Designing a minibinder against a bacterial plasmid stabilization protein

The target, a bacterial plasmid stabilization protein or one domain of it: MNIKDIILLDDVVIDLKIAEEFYEKQNKGLGNYFRDTIISDIESLWLYAGIHNKIFKNIYRLLSKRFPYAIYYKKINI

The starting binder, 72 residues long: MLQVLVKPRPPGDDDDDDDADAANLRSYRFVDPRMDEYIEALENPDARGYRFSRNGESLREALSAAIDAAAQ

Predicted structure:
């Protein structure tokens, strides 16, 4: 069954903005690279939700390969 | 449906941490306060967020726009 909805909790936008600004200060263009990487990881959940390491009940952790960030998500089966 | 958080990883999260305390570090992982915070947030019935439907607005475009608006 395909995932029909993704809900990004309020902190996601704020956390991504702060991290993007941090990386952009280090190198021009690095902020955009961070944003694109994390968004691509989130988008991959449309197809791959459920295959990542389960950390607690129906909560999983997707580790970014390029940045020291993780995507935590709760899979709710309907 | 997925509820999603994005958070920084703690230092040494690749299991190559200082091996002198590996046994003690393993005991903290299922009681790690940051992990409990993330689990609590994902299970919070009052949590607010940005909803994206699979066949609706593009998540990439909408999320990028939200981040850009916050930078303005």
């Amino acid at each position: 069954m395909n995932i029909k909805d993704i809900i990004l909790l309020d902190d996601v936008v704020i956390d991504l903005k702060i991290a993007e600004e941090f990386y952009e200060k280090q190198n021009k263009g690095l902020g955009n690279y961070f944003r694109d990487t994390i968004i691509s990881d989130i988008e991959s959940l449309w197809l791959y939700a459920g295959i990542h390491n389960k950390i607690f009940k129906n909560i999983y952790r997707l580790l970014s390969k390029r940045f020291p960030y993780a995507i935590y998500y709760k899979k709710i089966n309907i | 449906m997925l509820q999603v958080l994005v958070k920084p990883r703690p230092p040494g999260d690749d299991d190559d941490d200082d091996d002198a305390d590996a046994a003690n570090l393993r005991s903290y992982r299922f009681v790690d306060p940051r992990m409990d915070e993330y689990i609590e947030a994902l299970e919070n019935p009052d949590a607010r967020g940005y909803r994206f439907s699979r066949n609706g607005e593009s998540l990439r475009e909408a999320l990028s726009a939200a981040i850009d608006a916050a930078a303005q």

The site spans the target's strands and neighbouring helices. The binder's first strand pairs with target strands around Ile7 and Tyr72, its second runs along target Ile6 and Leu8, and its second and third helices cover largely hydrophobic patches nearby. All structures and outcomes here are computed predictions, unverified by experiment. Each trial mutates the best binder so far, called the current lead.

Trial 1 makes Leu42Tyr and Arg54Gln. Binder Leu42, in the second helix, rests on target Ile59, Tyr72 and Lys74, while loop residue Arg54 hydrogen-bonds to the target backbone at Ile3 and Trp46. The prediction classes the pair as affinity-reducing. The tyrosine trades target Tyr72 for Leu9, and the shorter glutamine loses both bonds. Either could be responsible.

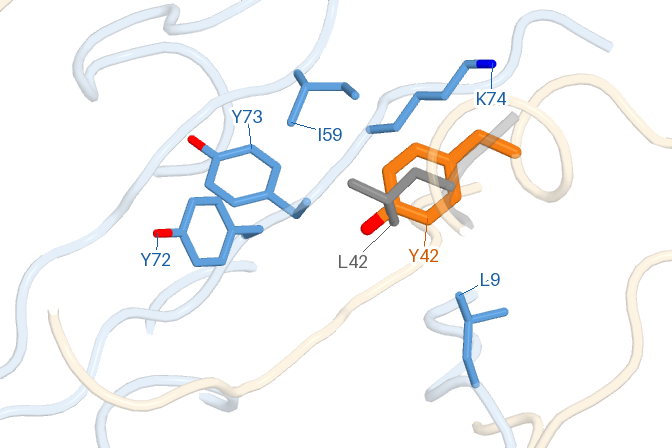
Leu42Tyr near target Ile59, Tyr72 and Lys74, with the old side chain gray, the new one orange and target residues blue. The close-ups each come from a single predicted structure, whose polar contacts are dashed; the discussion ignores those that don't recur across predictions.

Trial 2 makes Gln3Arg and Glu43Leu. Binder Gln3, in the first strand, touches target Ile76, and Glu43, in the second helix, only grazes the target. By the model's reckoning, the variant binds about as well as the current lead, which stays. The leucine gains target Ile59 and Lys74, but binder Leu42 loses that lysine, perhaps cancelling the benefit.

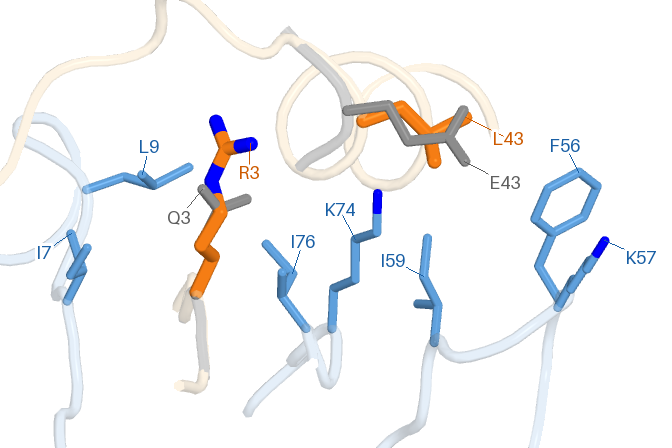
Gln3Arg and Glu43Leu near target Ile59, Lys74 and Ile76.

Trial 3 makes Lys7Ala and Leu42Glu. Binder Lys7, in the first strand, forms salt bridges with target Asp11 and Asp15, and Leu42 covers the patch around target Ile59. Modelled in complex, the variant seems a weaker binder. Alanine loses the bridges, and glutamate, probably ill suited to an oily surface, hardly makes contact.

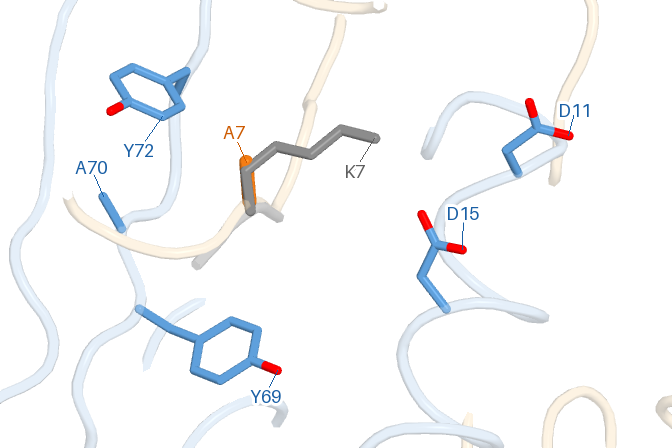
Lys7Ala near target Asp11, Asp15 and Tyr72.

Trial 4 makes Leu2Phe and Leu42Ala. Binder Leu2 sits in a pocket including target Ile6, Leu45 and Tyr73, while Leu42 lies on target Ile59, Tyr72 and Lys74. The predicted effect is strongly affinity-reducing. Phenylalanine loses target Ile6 and Leu45, and alanine keeps only Lys74, suggesting poorer hydrophobic packing at both places.

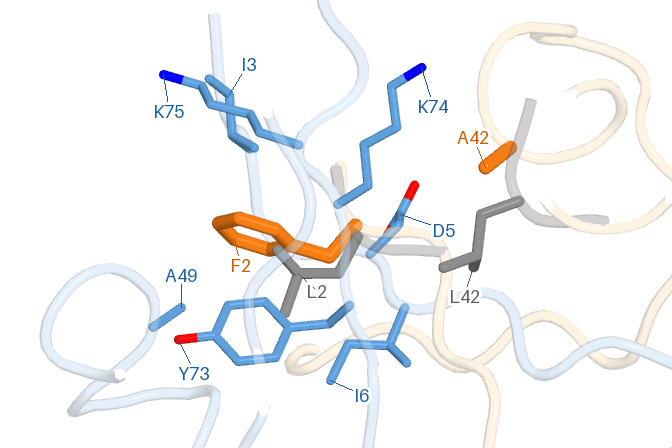
Leu2Phe and Leu42Ala near target Ile6, Tyr73 and Lys74.

Trial 5 makes Phe52Ser and Ala70Asp. Binder Phe52, in the second strand, leans on target Leu8, and binder Ala70, in the third helix, meets target Lys17. The model reckons this a weaker binder than the current lead. Serine keeps the strand pairing but loses the ring's packing, a plausible cost, and aspartate forms no salt bridge with the lysine.

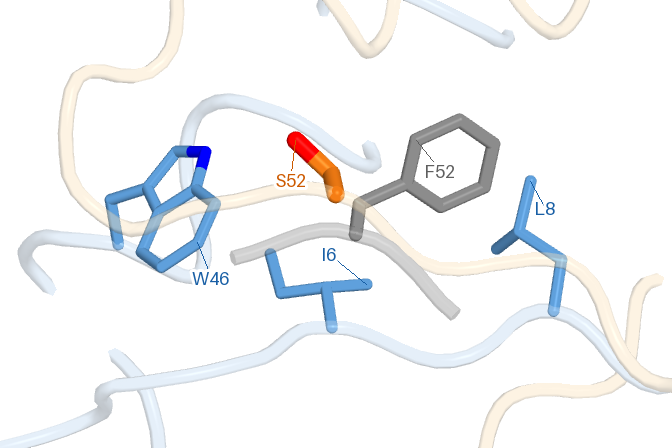
Phe52Ser near target Ile6, Leu8 and Trp46.

Trial 6 makes Val4Trp and Ile39Val. Binder Val4 pairs with the target backbone at Ile7 and Leu9, while Ile39, in the second helix, touches target Phe56 and Ile59. In the modelled complex, binding appears far weaker. The new valine keeps both partners. Tryptophan reaches more side chains but drops the bond to target Leu9, so its bulk may distort the strand.

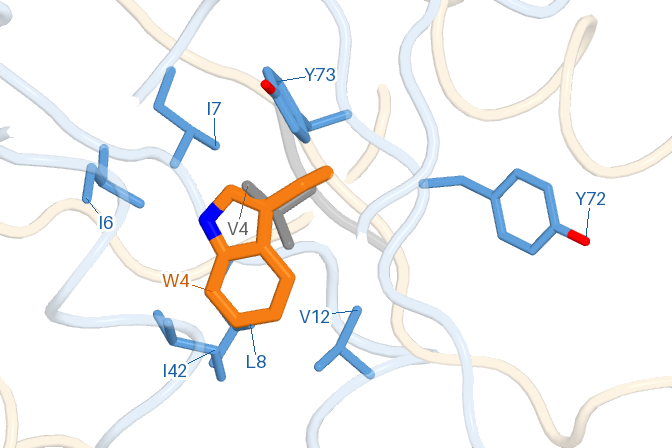
Val4Trp near target Leu8, Val12, Ile42 and Tyr73.

Trial 7 makes Leu5Val and Tyr50Glu, one in each binder strand. The leucine touches target Leu9 and the tyrosine target Val13. The mutant's computed class is affinity-reducing. Valine keeps its contact and adds packing against target Tyr72, whereas glutamate leaves target Val13, which looks the likelier cost.

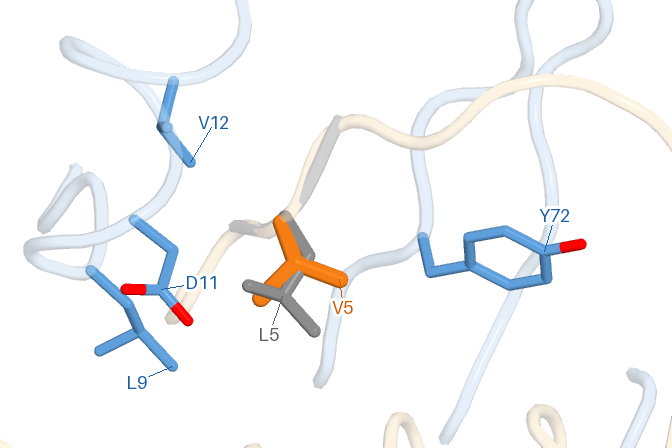
Leu5Val near target Leu9 and Tyr72.

Trial 8 makes Leu2Ser and Pro8Ile, both in the first strand. Binder Leu2 occupies its hydrophobic pocket, and Pro8 lies against target Tyr69. By the model's reckoning, this is a stronger binder, and it becomes the current lead.

The pose shifts, with the strand sliding two residues along its partners. Binder Val4 takes over the pairing of Leu2, and Val6 that of Val4. The serine hydrogen-bonds to target Asn77, and the isoleucine nestles among target Val12, Leu16, Ile38 and Ile71. Side chains alternate faces along a strand, so such a slide keeps the hydrophobic ones pointing the same way. Removing proline, which lacks a backbone NH, may also favor a regular strand, though neither mutation is tested alone.

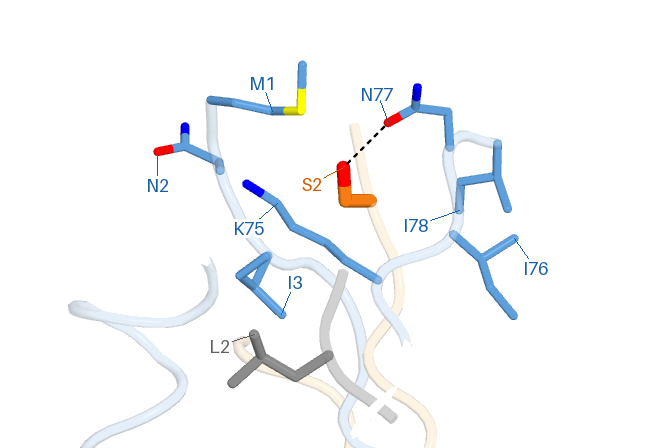
Leu2Ser near target Asn2, Lys75 and Asn77, with the old binder laid onto the new pose.

Trial 9 makes Gly49Leu and Phe52Asp in the second strand. Binder Gly49 scarcely meets the target, while Phe52 pairs with target Ile6 and covers Leu8. As modelled, the variant seems a far weaker binder. Leucine reaches target Ile7, but aspartate loses both of phenylalanine's contacts and sits near target Asp5, which probably repels it.

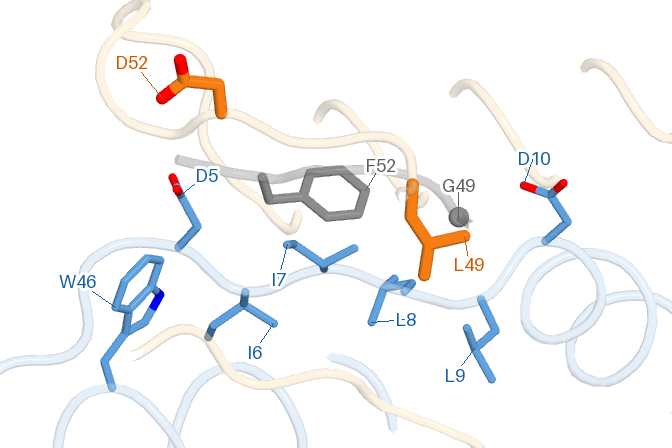
Gly49Leu and Phe52Asp near target Asp5, Ile7 and Leu8.

Trial 10 makes Arg9Leu and Asp32Tyr. Binder Arg9, in the first strand, hydrogen-bonds to the backbone of target Pro68, and loop residue Asp32 bonds to target Tyr72. The prediction classes the mutant as strongly affinity-reducing. Both bonds disappear, and the new tyrosine finds no lasting partner, suggesting that hydrophobic bulk cannot replace these polar links.

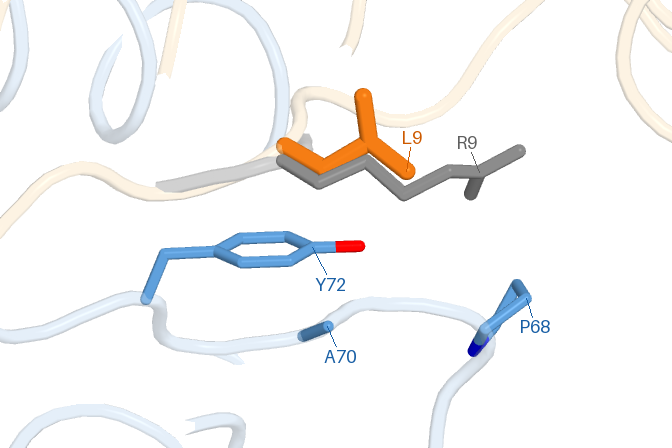
Arg9Leu near target Pro68, Ala70 and Tyr72.

Trial 11 makes Ala66Ser and Ala70Ile in the third helix. Binder Ala66 rests on target Val13, which binder Ala70 only brushes. The model reckons binding about equal, so the current lead stays. Isoleucine gains target Val13, Ile14 and Lys17 while serine nearly loses contact, possibly an even trade.

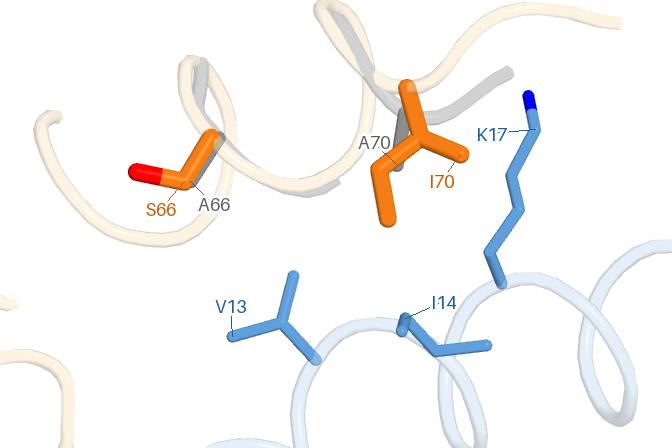
Ala66Ser and Ala70Ile near target Val13, Ile14 and Lys17.

Trial 12 makes Ala23Glu and Glu43Leu. Binder Ala23, in the first helix, has no stable target contact, while Glu43 now touches target Ile59 and forms a salt bridge with Lys74. Modelled in complex, the variant seems a stronger binder and becomes the current lead. Leucine gives up the bridge but covers target Phe56 and Ile59, plausibly extending the helix's hydrophobic face. The new glutamate still has no steady partner, though an indirect contribution is possible. Glu43Leu brings no net gain in trial 2, where both the pose and the accompanying mutation differ.

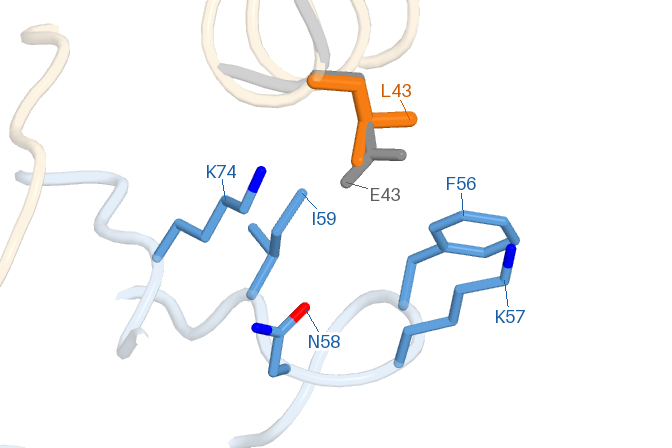
Glu43Leu near target Phe56, Ile59 and Lys74.

Trial 13 makes Val6Ile and Arg9Met. Binder Val6 touches target Leu8, and Arg9 bonds to the backbone of target Pro68. The computed effect is strongly affinity-reducing. Isoleucine adds contacts including target Ile42 and Leu45, but methionine cannot donate arginine's hydrogen bond. That loss echoes trial 10, although crowding by the isoleucine could also matter.

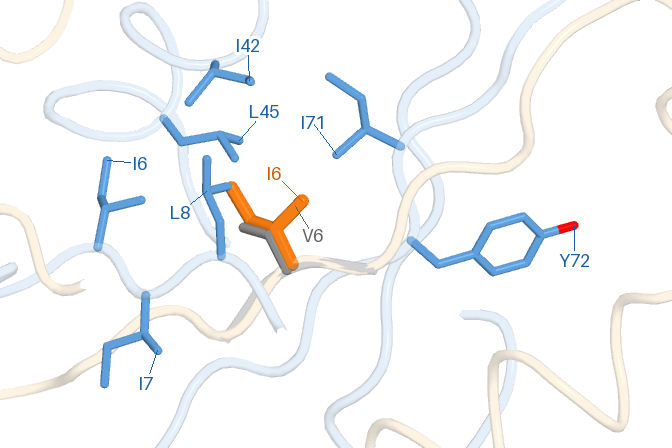
Val6Ile near target Leu8, Ile42, Leu45 and Ile71.

Trial 14 makes Gln3Arg and Arg9Asp. Binder Gln3 now hydrogen-bonds to target Asp5, and Arg9 to target Pro68. By the model's reckoning, the variant binds far more weakly than the current lead. The new arginine forms a salt bridge with target Asp5, while aspartate loses the Pro68 bond, again a likely cost.

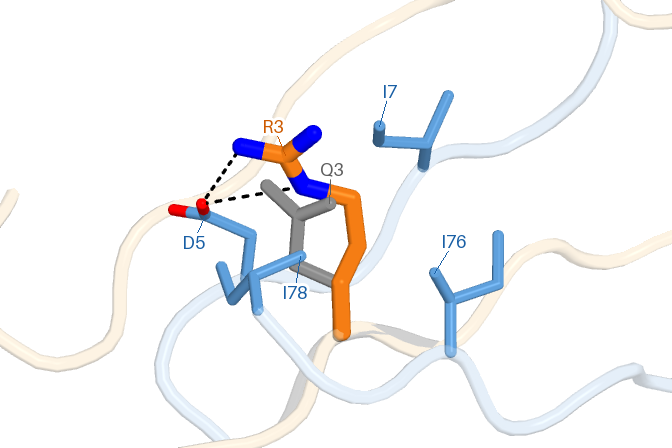
Gln3Arg near target Asp5, Ile7 and Ile78.

Trial 15 makes Gln3Arg and Tyr38Ile. Binder Gln3 bonds to target Asp5, and Tyr38, in the second helix, lies against target Tyr72. In the modelled complex, binding appears weaker. The salt bridge forms again and isoleucine still reaches target Tyr72, but binder Arg9 loses its bond to target Pro68, which may contribute. The milder drop hints that Arg9Asp accounts for part of the loss in trial 14.

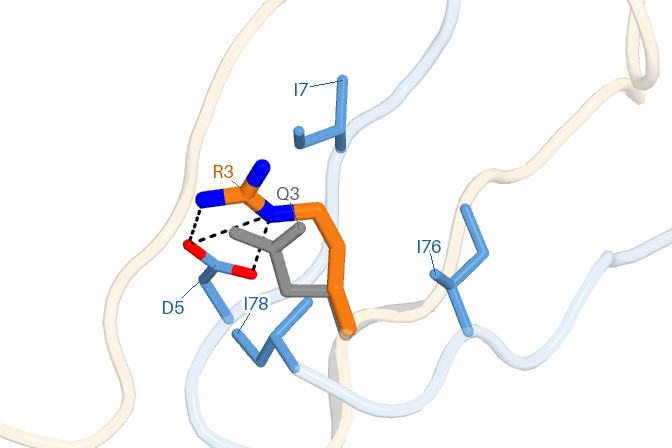
Gln3Arg near target Asp5, Ile76 and Ile78.

Trial 16 makes Ser53His and Ala66Gly. Binder Ser53, in the second strand, hydrogen-bonds to target Asp5, and Ala66 touches target Val13. The prediction classes the pair as affinity-reducing. Histidine exchanges the bond for contact with target Lys4, while glycine offers little packing and may loosen the helix.

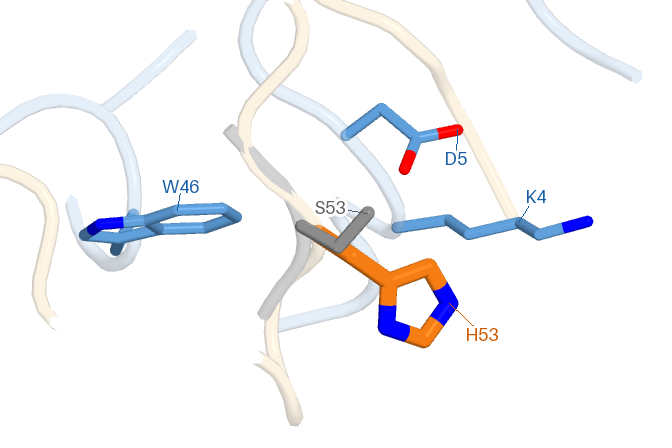
Ser53His near target Lys4, Asp5 and Trp46.

The best design overall comes from trial 12. It carries Leu2Ser, Pro8Ile, Ala23Glu and Glu43Leu, and is predicted to bind far better than the start, with a confidently modelled interface.

Its sequence: MSQVLVKIRPPGDDDDDDDADAENLRSYRFVDPRMDEYIEALLNPDARGYRFSRNGESLREALSAAIDAAAQ

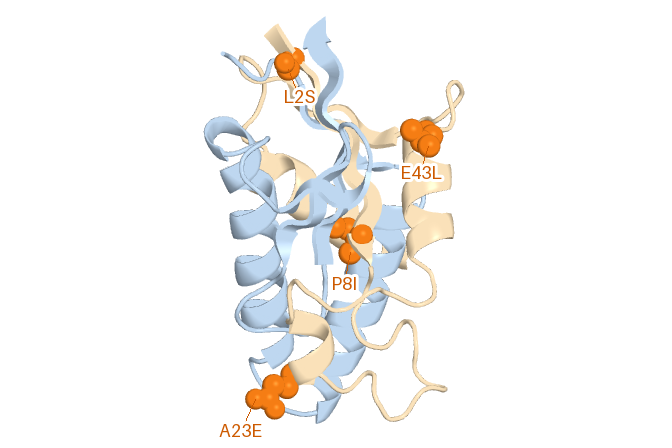
The final complex, with the target pale blue, the binder pale orange and the side chains that differ from the start as orange spheres.

Because the mutations come in pairs, lessons about single positions are inferences. The predictions favor a first binder strand paired with the target on both edges, with serine at position 2, valines at 4 and 6, and isoleucine at 8 reaching toward target Ile38 and Ile71. They favor keeping binder Arg9, since every variant replacing it fares far worse. In the binder's second helix, they favor a hydrophobic face of Tyr38, Ile39, Leu42 and Leu43 over target Phe56, Ile59 and Tyr72. Elsewhere in the binder, they favor aromatic rings at 50 and 52, and the polar residues Asp32, Ser53 and Arg54.

The predictions disfavor acidic residues at binder positions 42, 50 and 52, a shrunken or enlarged side chain at 42, and large rings on the first strand's pocket-facing side. Extra contacts generally seem not to pay when an existing hydrogen bond to the target's backbone is lost.